# Designing a minibinder for a bacterial signal transduction protein containing cAMP-binding and CBS domains

Target sequence: MMRLKEVLESKKGDPVTVLTTATVADAIRAMSERRVGSVMVPYADGSPAGIFTERDVLRLCAEGRTDFANMSIRPCMTCDITTGQPGDTVSETLSTMTAKRFRHMPVVENGKLVGVVSIGDLVKAKLEETAQEAQALREYIHS

Starting binder: SKLIEKLQKEFKKLAKDSSDEINYLIDAEYKKLPSLSDEEKKALVKEEEEAINKFFDRVLKIIEESKKQ

Co-folded model of the target and the binder:
Amino acid sequence: MMRLKEVLESKKGDPVTVLTTATVADAIRAMSERRVGSVMVPYADGSPAGIFTERDVLRLCAEGRTDFANMSIRPCMTCDITTGQPGDTVSETLSTMTAKRFRHMPVVENGKLVGVVSIGDLVKAKLEETAQEAQALREYIHS
Amino acid sequence: SKLIEKLQKEFKKLAKDSSDEINYLIDAEYKKLPSLSDEEKKALVKEEEEAINKFFDRVLKIIEESKKQ
């Protein structure tokens, strides 16, 4: 049974973050460069202060905001975030995210942000798990 | 102010065009993901990632072009 810890280990690099002093443009650039739909905003102690996502960028554009290069991230980020733990299962987490309609799950261990998983990350992990099981069965049968 | 009005128009149009595509894909995730085949799940995730990245690239392009004014 695959867990969030394993998904995070298979992802490359540390979680995508920006400082609380960042601009919206900084956050968009970070998400674009790392090809992710969310960026975390940690406090200095490593605990999560907020999350900023593609949904937030769409909202800001629709509102007619134009000053992204000078706009502080803090008033735009979501601070009331649901988090997961490394020991949570992929299946339960995907179920929760789908049922509660959110797309990015920050993973916290001992009060510190250790990663973020998206619905896409979890779908890919489930598909890979299924493919490995099918291959193992084929190898057993043909042995 | 004319520059600001032009930028507002550009971002609002981009947001509308991108929202139609991205919201469609997100709605499919919430409603259909458990019932989709493996191939359909893979395609949905890929389309969503491509749509989001395309959107970010266009936003950044507008930001960079506005700096040259």

All structures here are modeled, so every effect on binding is a prediction rather than a measurement.

## Design 1

Problem: Binder F11 rests against target C61, T66 and F68, L33 meets target V123, and E49 pairs with target K124. What do F11Y, L33Y and E49K do together?

Solution: Predicted affinity falls sharply, and no reliable bound structure emerges. K49 may repel target K124, but either tyrosine could also contribute.

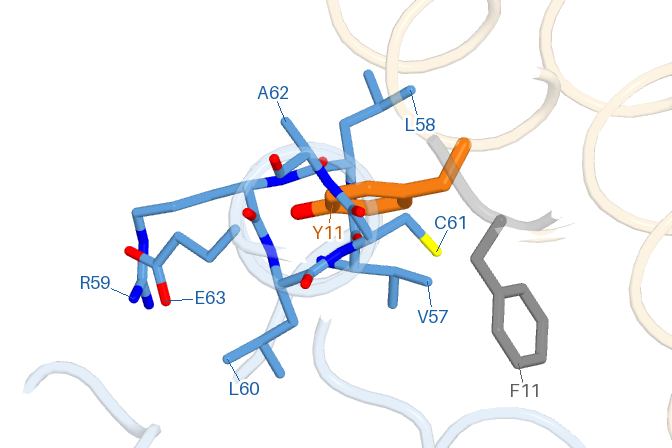
Binder F11Y overlaid on the parent's pose near target C61, with the old side chain gray, the new one orange and target residues blue. In every panel, a dashed line is a polar contact in that particular model; the text follows the consensus of the predictions, so the two can differ.

## Design 2

Problem: L60, in the binder's second helix, lies against target I28 and R29. How does L60F fare?

Solution: It is predicted to bind much worse. F60 keeps target R29 but loses I28, as does binder F56. The ring probably fits poorly here.

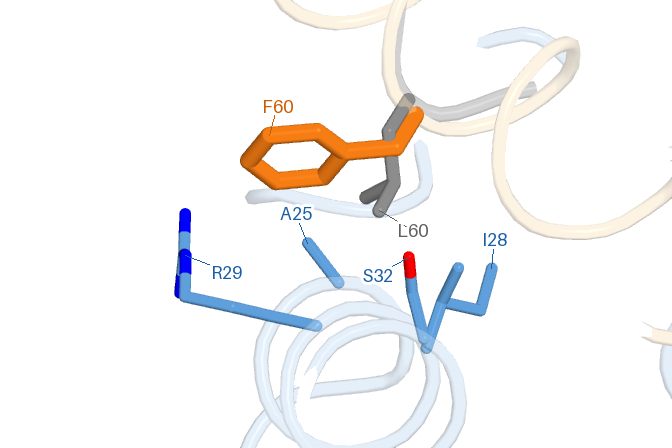
Binder L60F near target I28 and R29.

## Design 3

Problem: Binder A15 touches target C61 and A62, K42 grazes target L127, and L60 meets target I28 and R29. What follows from A15L, K42M and L60I?

Solution: Predicted affinity falls steeply. L15 reaches target C61 and T66, M42 target V123, K124 and L127, and I60 target I28 and S32. The binder shifts, and its L7 and Q8 leave target T66. Altered packing may displace it, though no substitution is isolated.

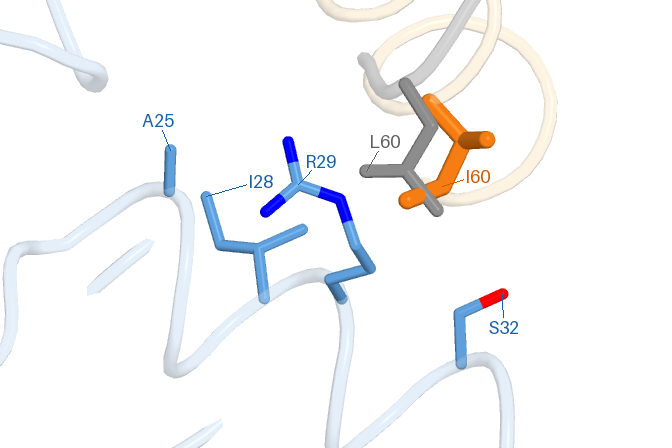
Binder L60I near target I28, R29 and S32.

## Design 4

Problem: What happens when L60A shortens the binder side chain facing target I28 and R29?

Solution: The design is predicted to bind far worse. A60 only brushes target I28 and S32, and binder V59 loses target F68. Alanine seems too small to fill leucine's space.

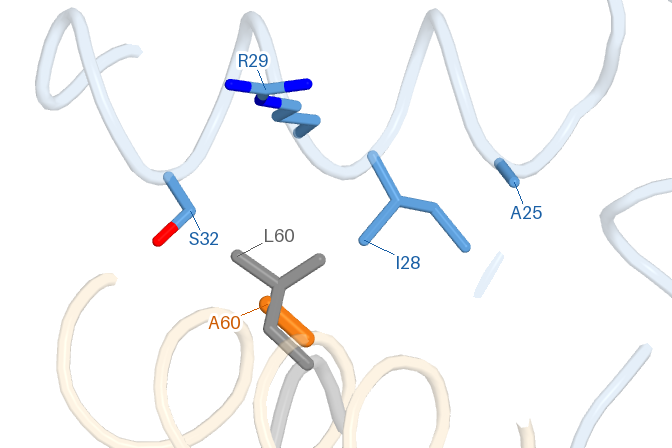
Binder L60A near target I28 and S32.

## Design 5

Problem: L60H offers target I28 and R29 a polar ring in place of the binder's leucine. What is the effect?

Solution: Predicted affinity falls greatly, and the model finds no dependable placement. Taken with the earlier replacements, this suggests that the site needs leucine's shape as well as its hydrophobicity.

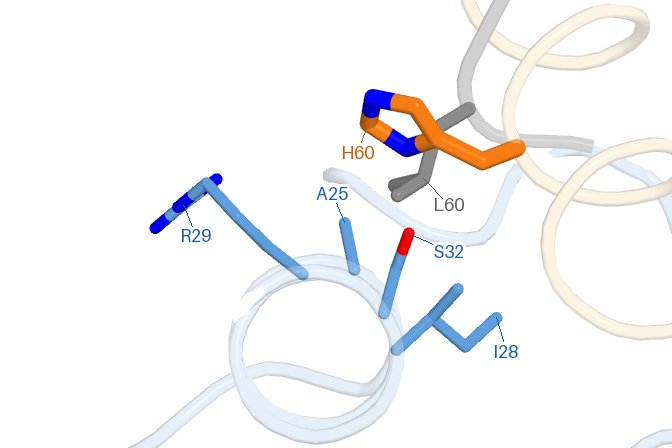
Binder L60H near target I28 and R29.

## Design 6

Problem: Y30, in the binder's first helix, touches target T98 and R101 and hydrogen-bonds to the backbone of R101 and F102. What does Y30M do?

Solution: Predicted affinity rises, and this becomes the parent sequence. M30 nestles among target T98, R101, F102, R103 and I119. Its flexible, nonpolar chain apparently fits well enough to outweigh losing tyrosine's hydrogen bonds and the one from binder N23 to target R55.

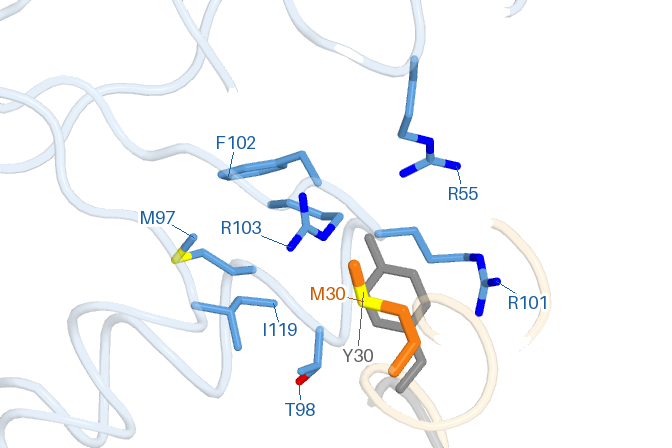
Binder Y30M among target T98, R101, F102, R103 and I119.

## Design 7

Problem: Binder N53 leans against target R35. Does lengthening it with N53Q matter?

Solution: Predicted affinity holds steady, so the parent sequence stays. Q53 keeps target R35 and hydrogen-bonds to the backbone of target V36, perhaps merely replacing a bond to water.

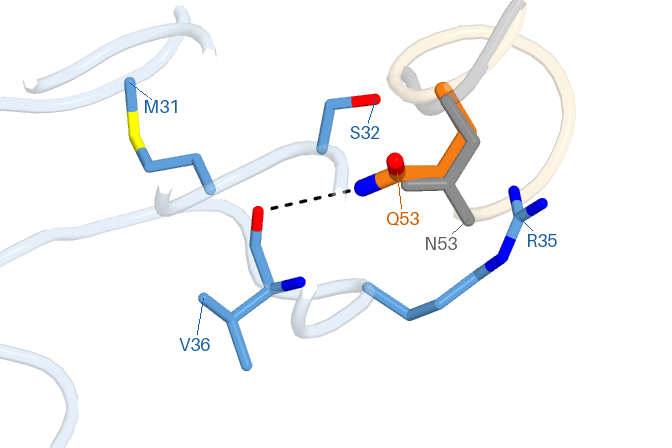
Binder N53Q near target R35 and V36.

## Design 8

Problem: Binder D57 hydrogen-bonds to target S32. How does the neutral D57Q compare?

Solution: It is predicted to bind about equally well and is not retained. Q57 only skims target S32, suggesting that the hydrogen bond contributes little.

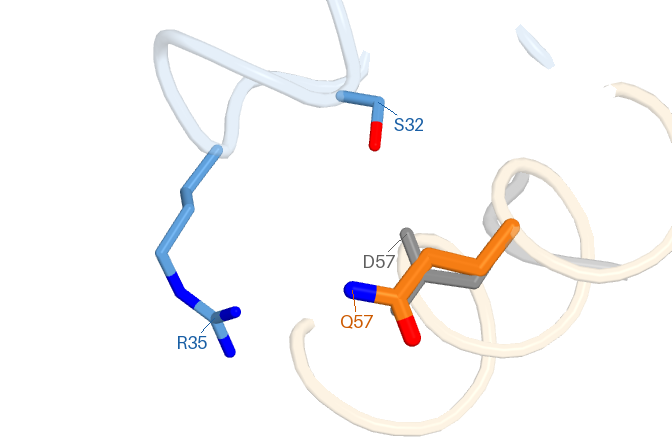
Binder D57Q near target S32 and R35.

## Design 9

Problem: Binder A15 faces target C61 and A62, M30 sits between target T98, I119 and the R101–R103 loop, and V59 meets target F68. What do A15E, M30V and V59I bring?

Solution: Predicted affinity falls heavily, with no trustworthy complex. Glutamate may bury a charge and valine may lack methionine's reach, but these effects cannot be separated from V59I.

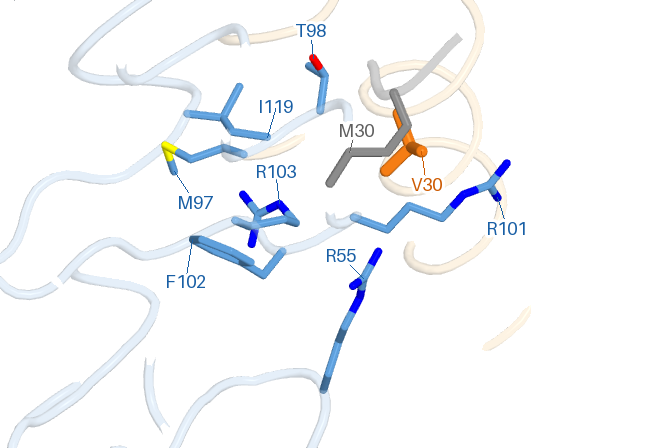
Binder M30V near target T98, F102 and I119.

## Design 10

Problem: Binder K12 touches target G64, I22 target L58, and V45 target G120 and V123. What results from K12I, I22F and V45L?

Solution: Predicted affinity is essentially unchanged, and the parent sequence stands. Each position keeps its partners, and L45 adds target K124, while binder M30 loses target F102. These sites seem to tolerate different hydrophobic groups, although opposing effects could cancel.

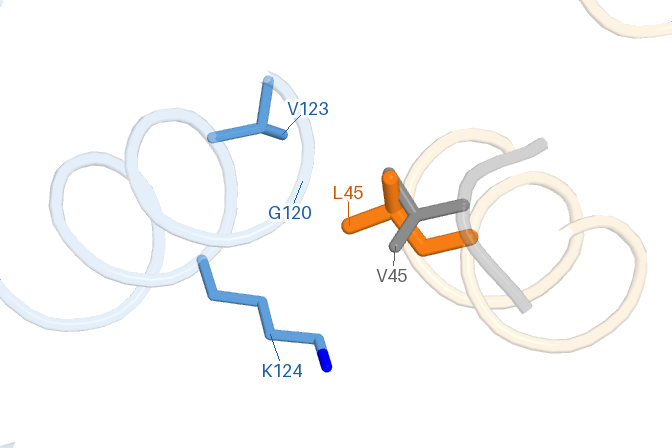
Binder V45L near target G120, V123 and K124.

## Design 11

Problem: Binder K42 makes only glancing contact with target L127. What does the aromatic substitution K42Y change?

Solution: The design is predicted to bind worse. Y42 lies against target K124 and L127, while binder N53 loses target R35. The contacts do not clearly explain the decline.

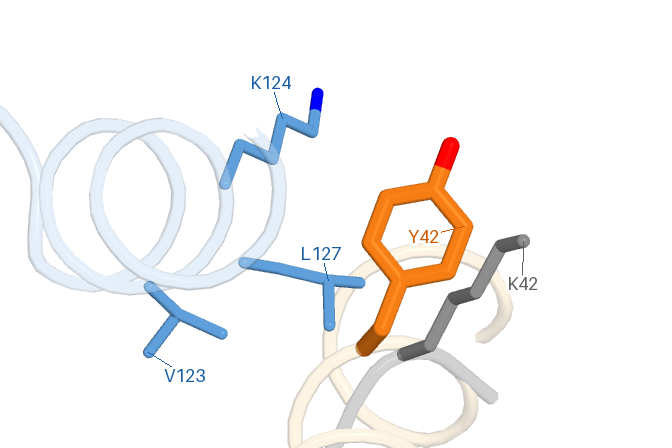
Binder K42Y near target K124 and L127.

## Design 12

Problem: Binder F11 contacts target C61, T66 and F68, K12 contacts target G64, and K31 has no lasting partner. What do F11M, K12R and K31D do?

Solution: Predicted affinity rises, and all are carried into the new parent sequence. M11 keeps target C61 and T66 but not F68, R12 adds target E63, and D31 forms a salt bridge with target R101. Better charge matching plausibly helps, but no substitution can take the credit alone.

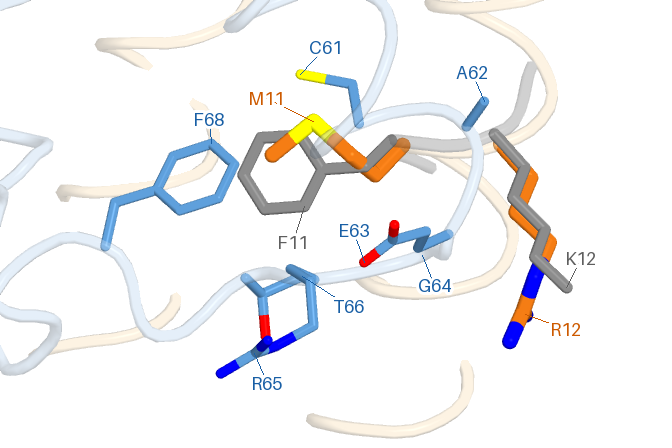
Binder F11M and K12R near target C61, E63, G64 and T66.

## Design 13

Problem: Binder S19 just brushes target L58. How does S19R fare?

Solution: It is predicted to bind much worse. R19 reaches target A62, while binder A15 loses that residue, Q8 loses target G64 and M30 loses target T98. The long side chain may unseat the first helix.

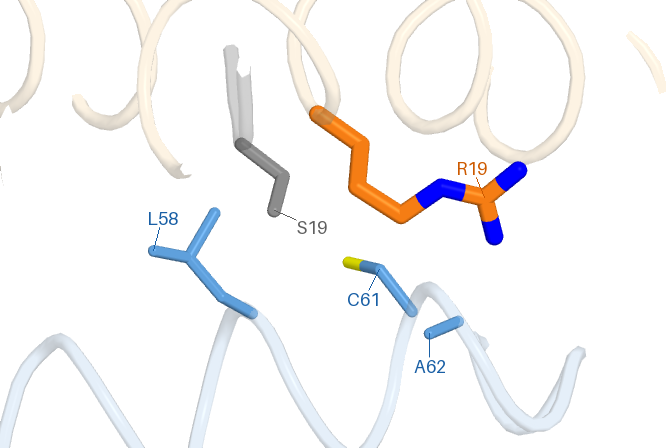
Binder S19R near target L58 and A62.

## Design 14

Problem: Binder Q8 touches target G64, S66 hydrogen-bonds to the backbone of target T66, and K67 sits near the similarly charged target R29. What follows from Q8A, S66A and K67Q?

Solution: Predicted affinity hardly moves, so the parent sequence remains. A8 keeps target G64, A66 grazes target T66, and Q67 meets target A69. Relief from repulsion may offset losing both serine's hydrogen bond and the salt bridge from binder E64 to target R29.

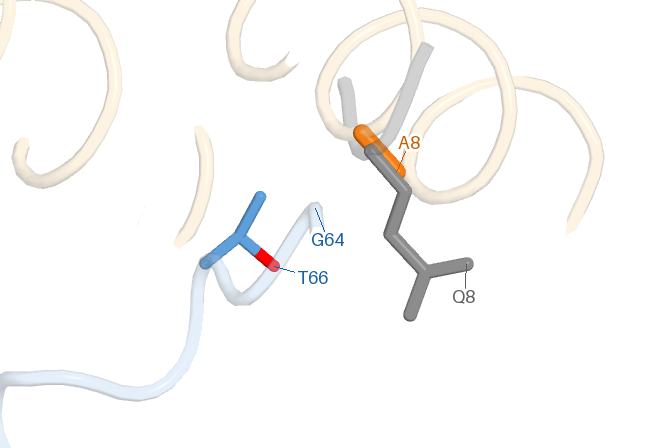
Binder Q8A near target G64 and T66.

## Design 15

Problem: Binder L60 meets target I28 and R29, I62 skims target T66, and I63 rests on target F68. What do L60R, I62M and I63A do?

Solution: Predicted affinity falls sharply. R60 hydrogen-bonds to target S32 and M62 settles against target T66, but A63 scarcely reaches target A25 and F68. The binder shifts, separating its M11 from target C61 and T66. Lost hydrophobic packing at binder positions 60 and 63 is a likely, though unisolated, cause.

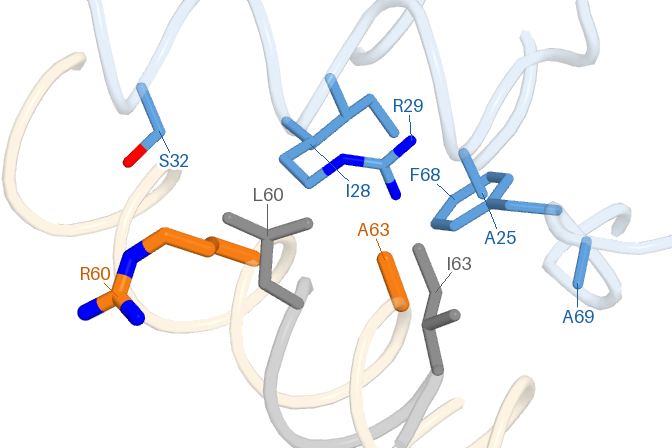
Binder L60R and I63A near target I28, S32 and F68.

## Design 16

Problem: Binder I4 grazes target T66, F55 contacts target V57, L58 and C61, and V59 contacts target C61 and F68. How do I4T, F55Y and V59R compare?

Solution: The design is predicted to bind far worse and has no convincing bound arrangement. A hydroxyl and a charge probably suit this nonpolar patch poorly, though individual contributions are unknown.

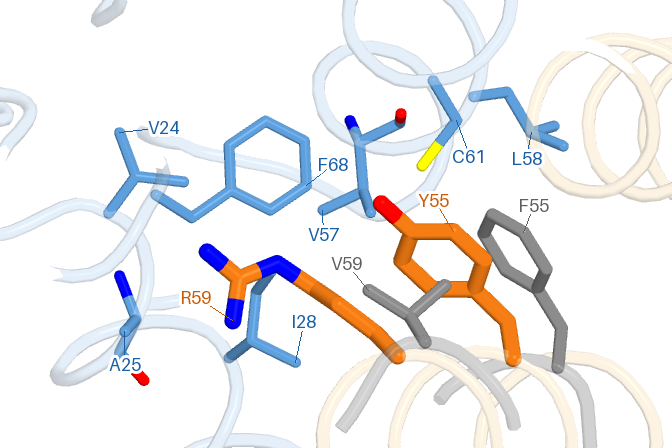
Binder F55Y and V59R overlaid on the parent's pose near target V57, L58, C61 and F68.

## Design 17

Problem: Binder I4 is only lightly in touch with target T66. What does I4E do?

Solution: Predicted affinity stays about level, and the substitution is not kept. E4 has no persistent partner, and binder Q8 loses target G64. This end of the helix appears peripheral.

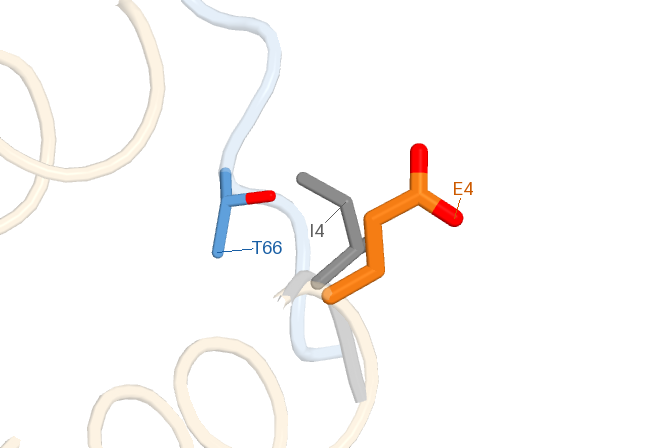
Binder I4E near target T66.

## What the target wants

Design 12 is best overall, carrying F11M, K12R, Y30M and K31D, and is predicted to bind better than the starting binder.

Final binder: SKLIEKLQKEMRKLAKDSSDEINYLIDAEMDKLPSLSDEEKKALVKEEEEAINKFFDRVLKIIEESKKQ

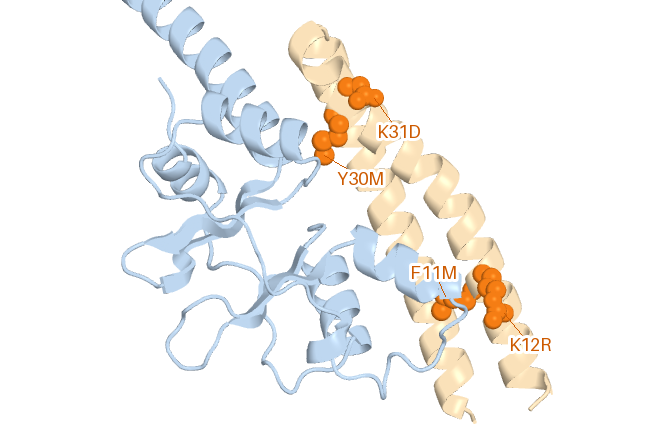
The whole final complex, with the target pale blue, the binder pale orange and substituted side chains as orange spheres.

The predictions favor a hydrophobic second helix, with binder F55, F56, V59, L60 and I63 covering the surface around target I28, V57, L58, C61 and F68. Leucine is strongly preferred at binder position 60, while evidence for the others comes from contacts or combined substitutions.

On the first helix, they favor methionine at binder position 30, against target T98 and I119. M11 and R12 are compatible with the region from target C61 to T66, and the small A15 and S19 appear worth keeping. Acidic residues complement the target's basic ones in the models: binder D27 and D31 pair with target R101, E29 and E48 with target R103, and E49 with target K124.

Binder positions 4, 53 and 57 tolerate the polar replacements tried. The predictions argue against replacing binder L60, placing arginine at 19 or tyrosine at 42 and, more tentatively, putting polar groups into the hydrophobic core of the interface.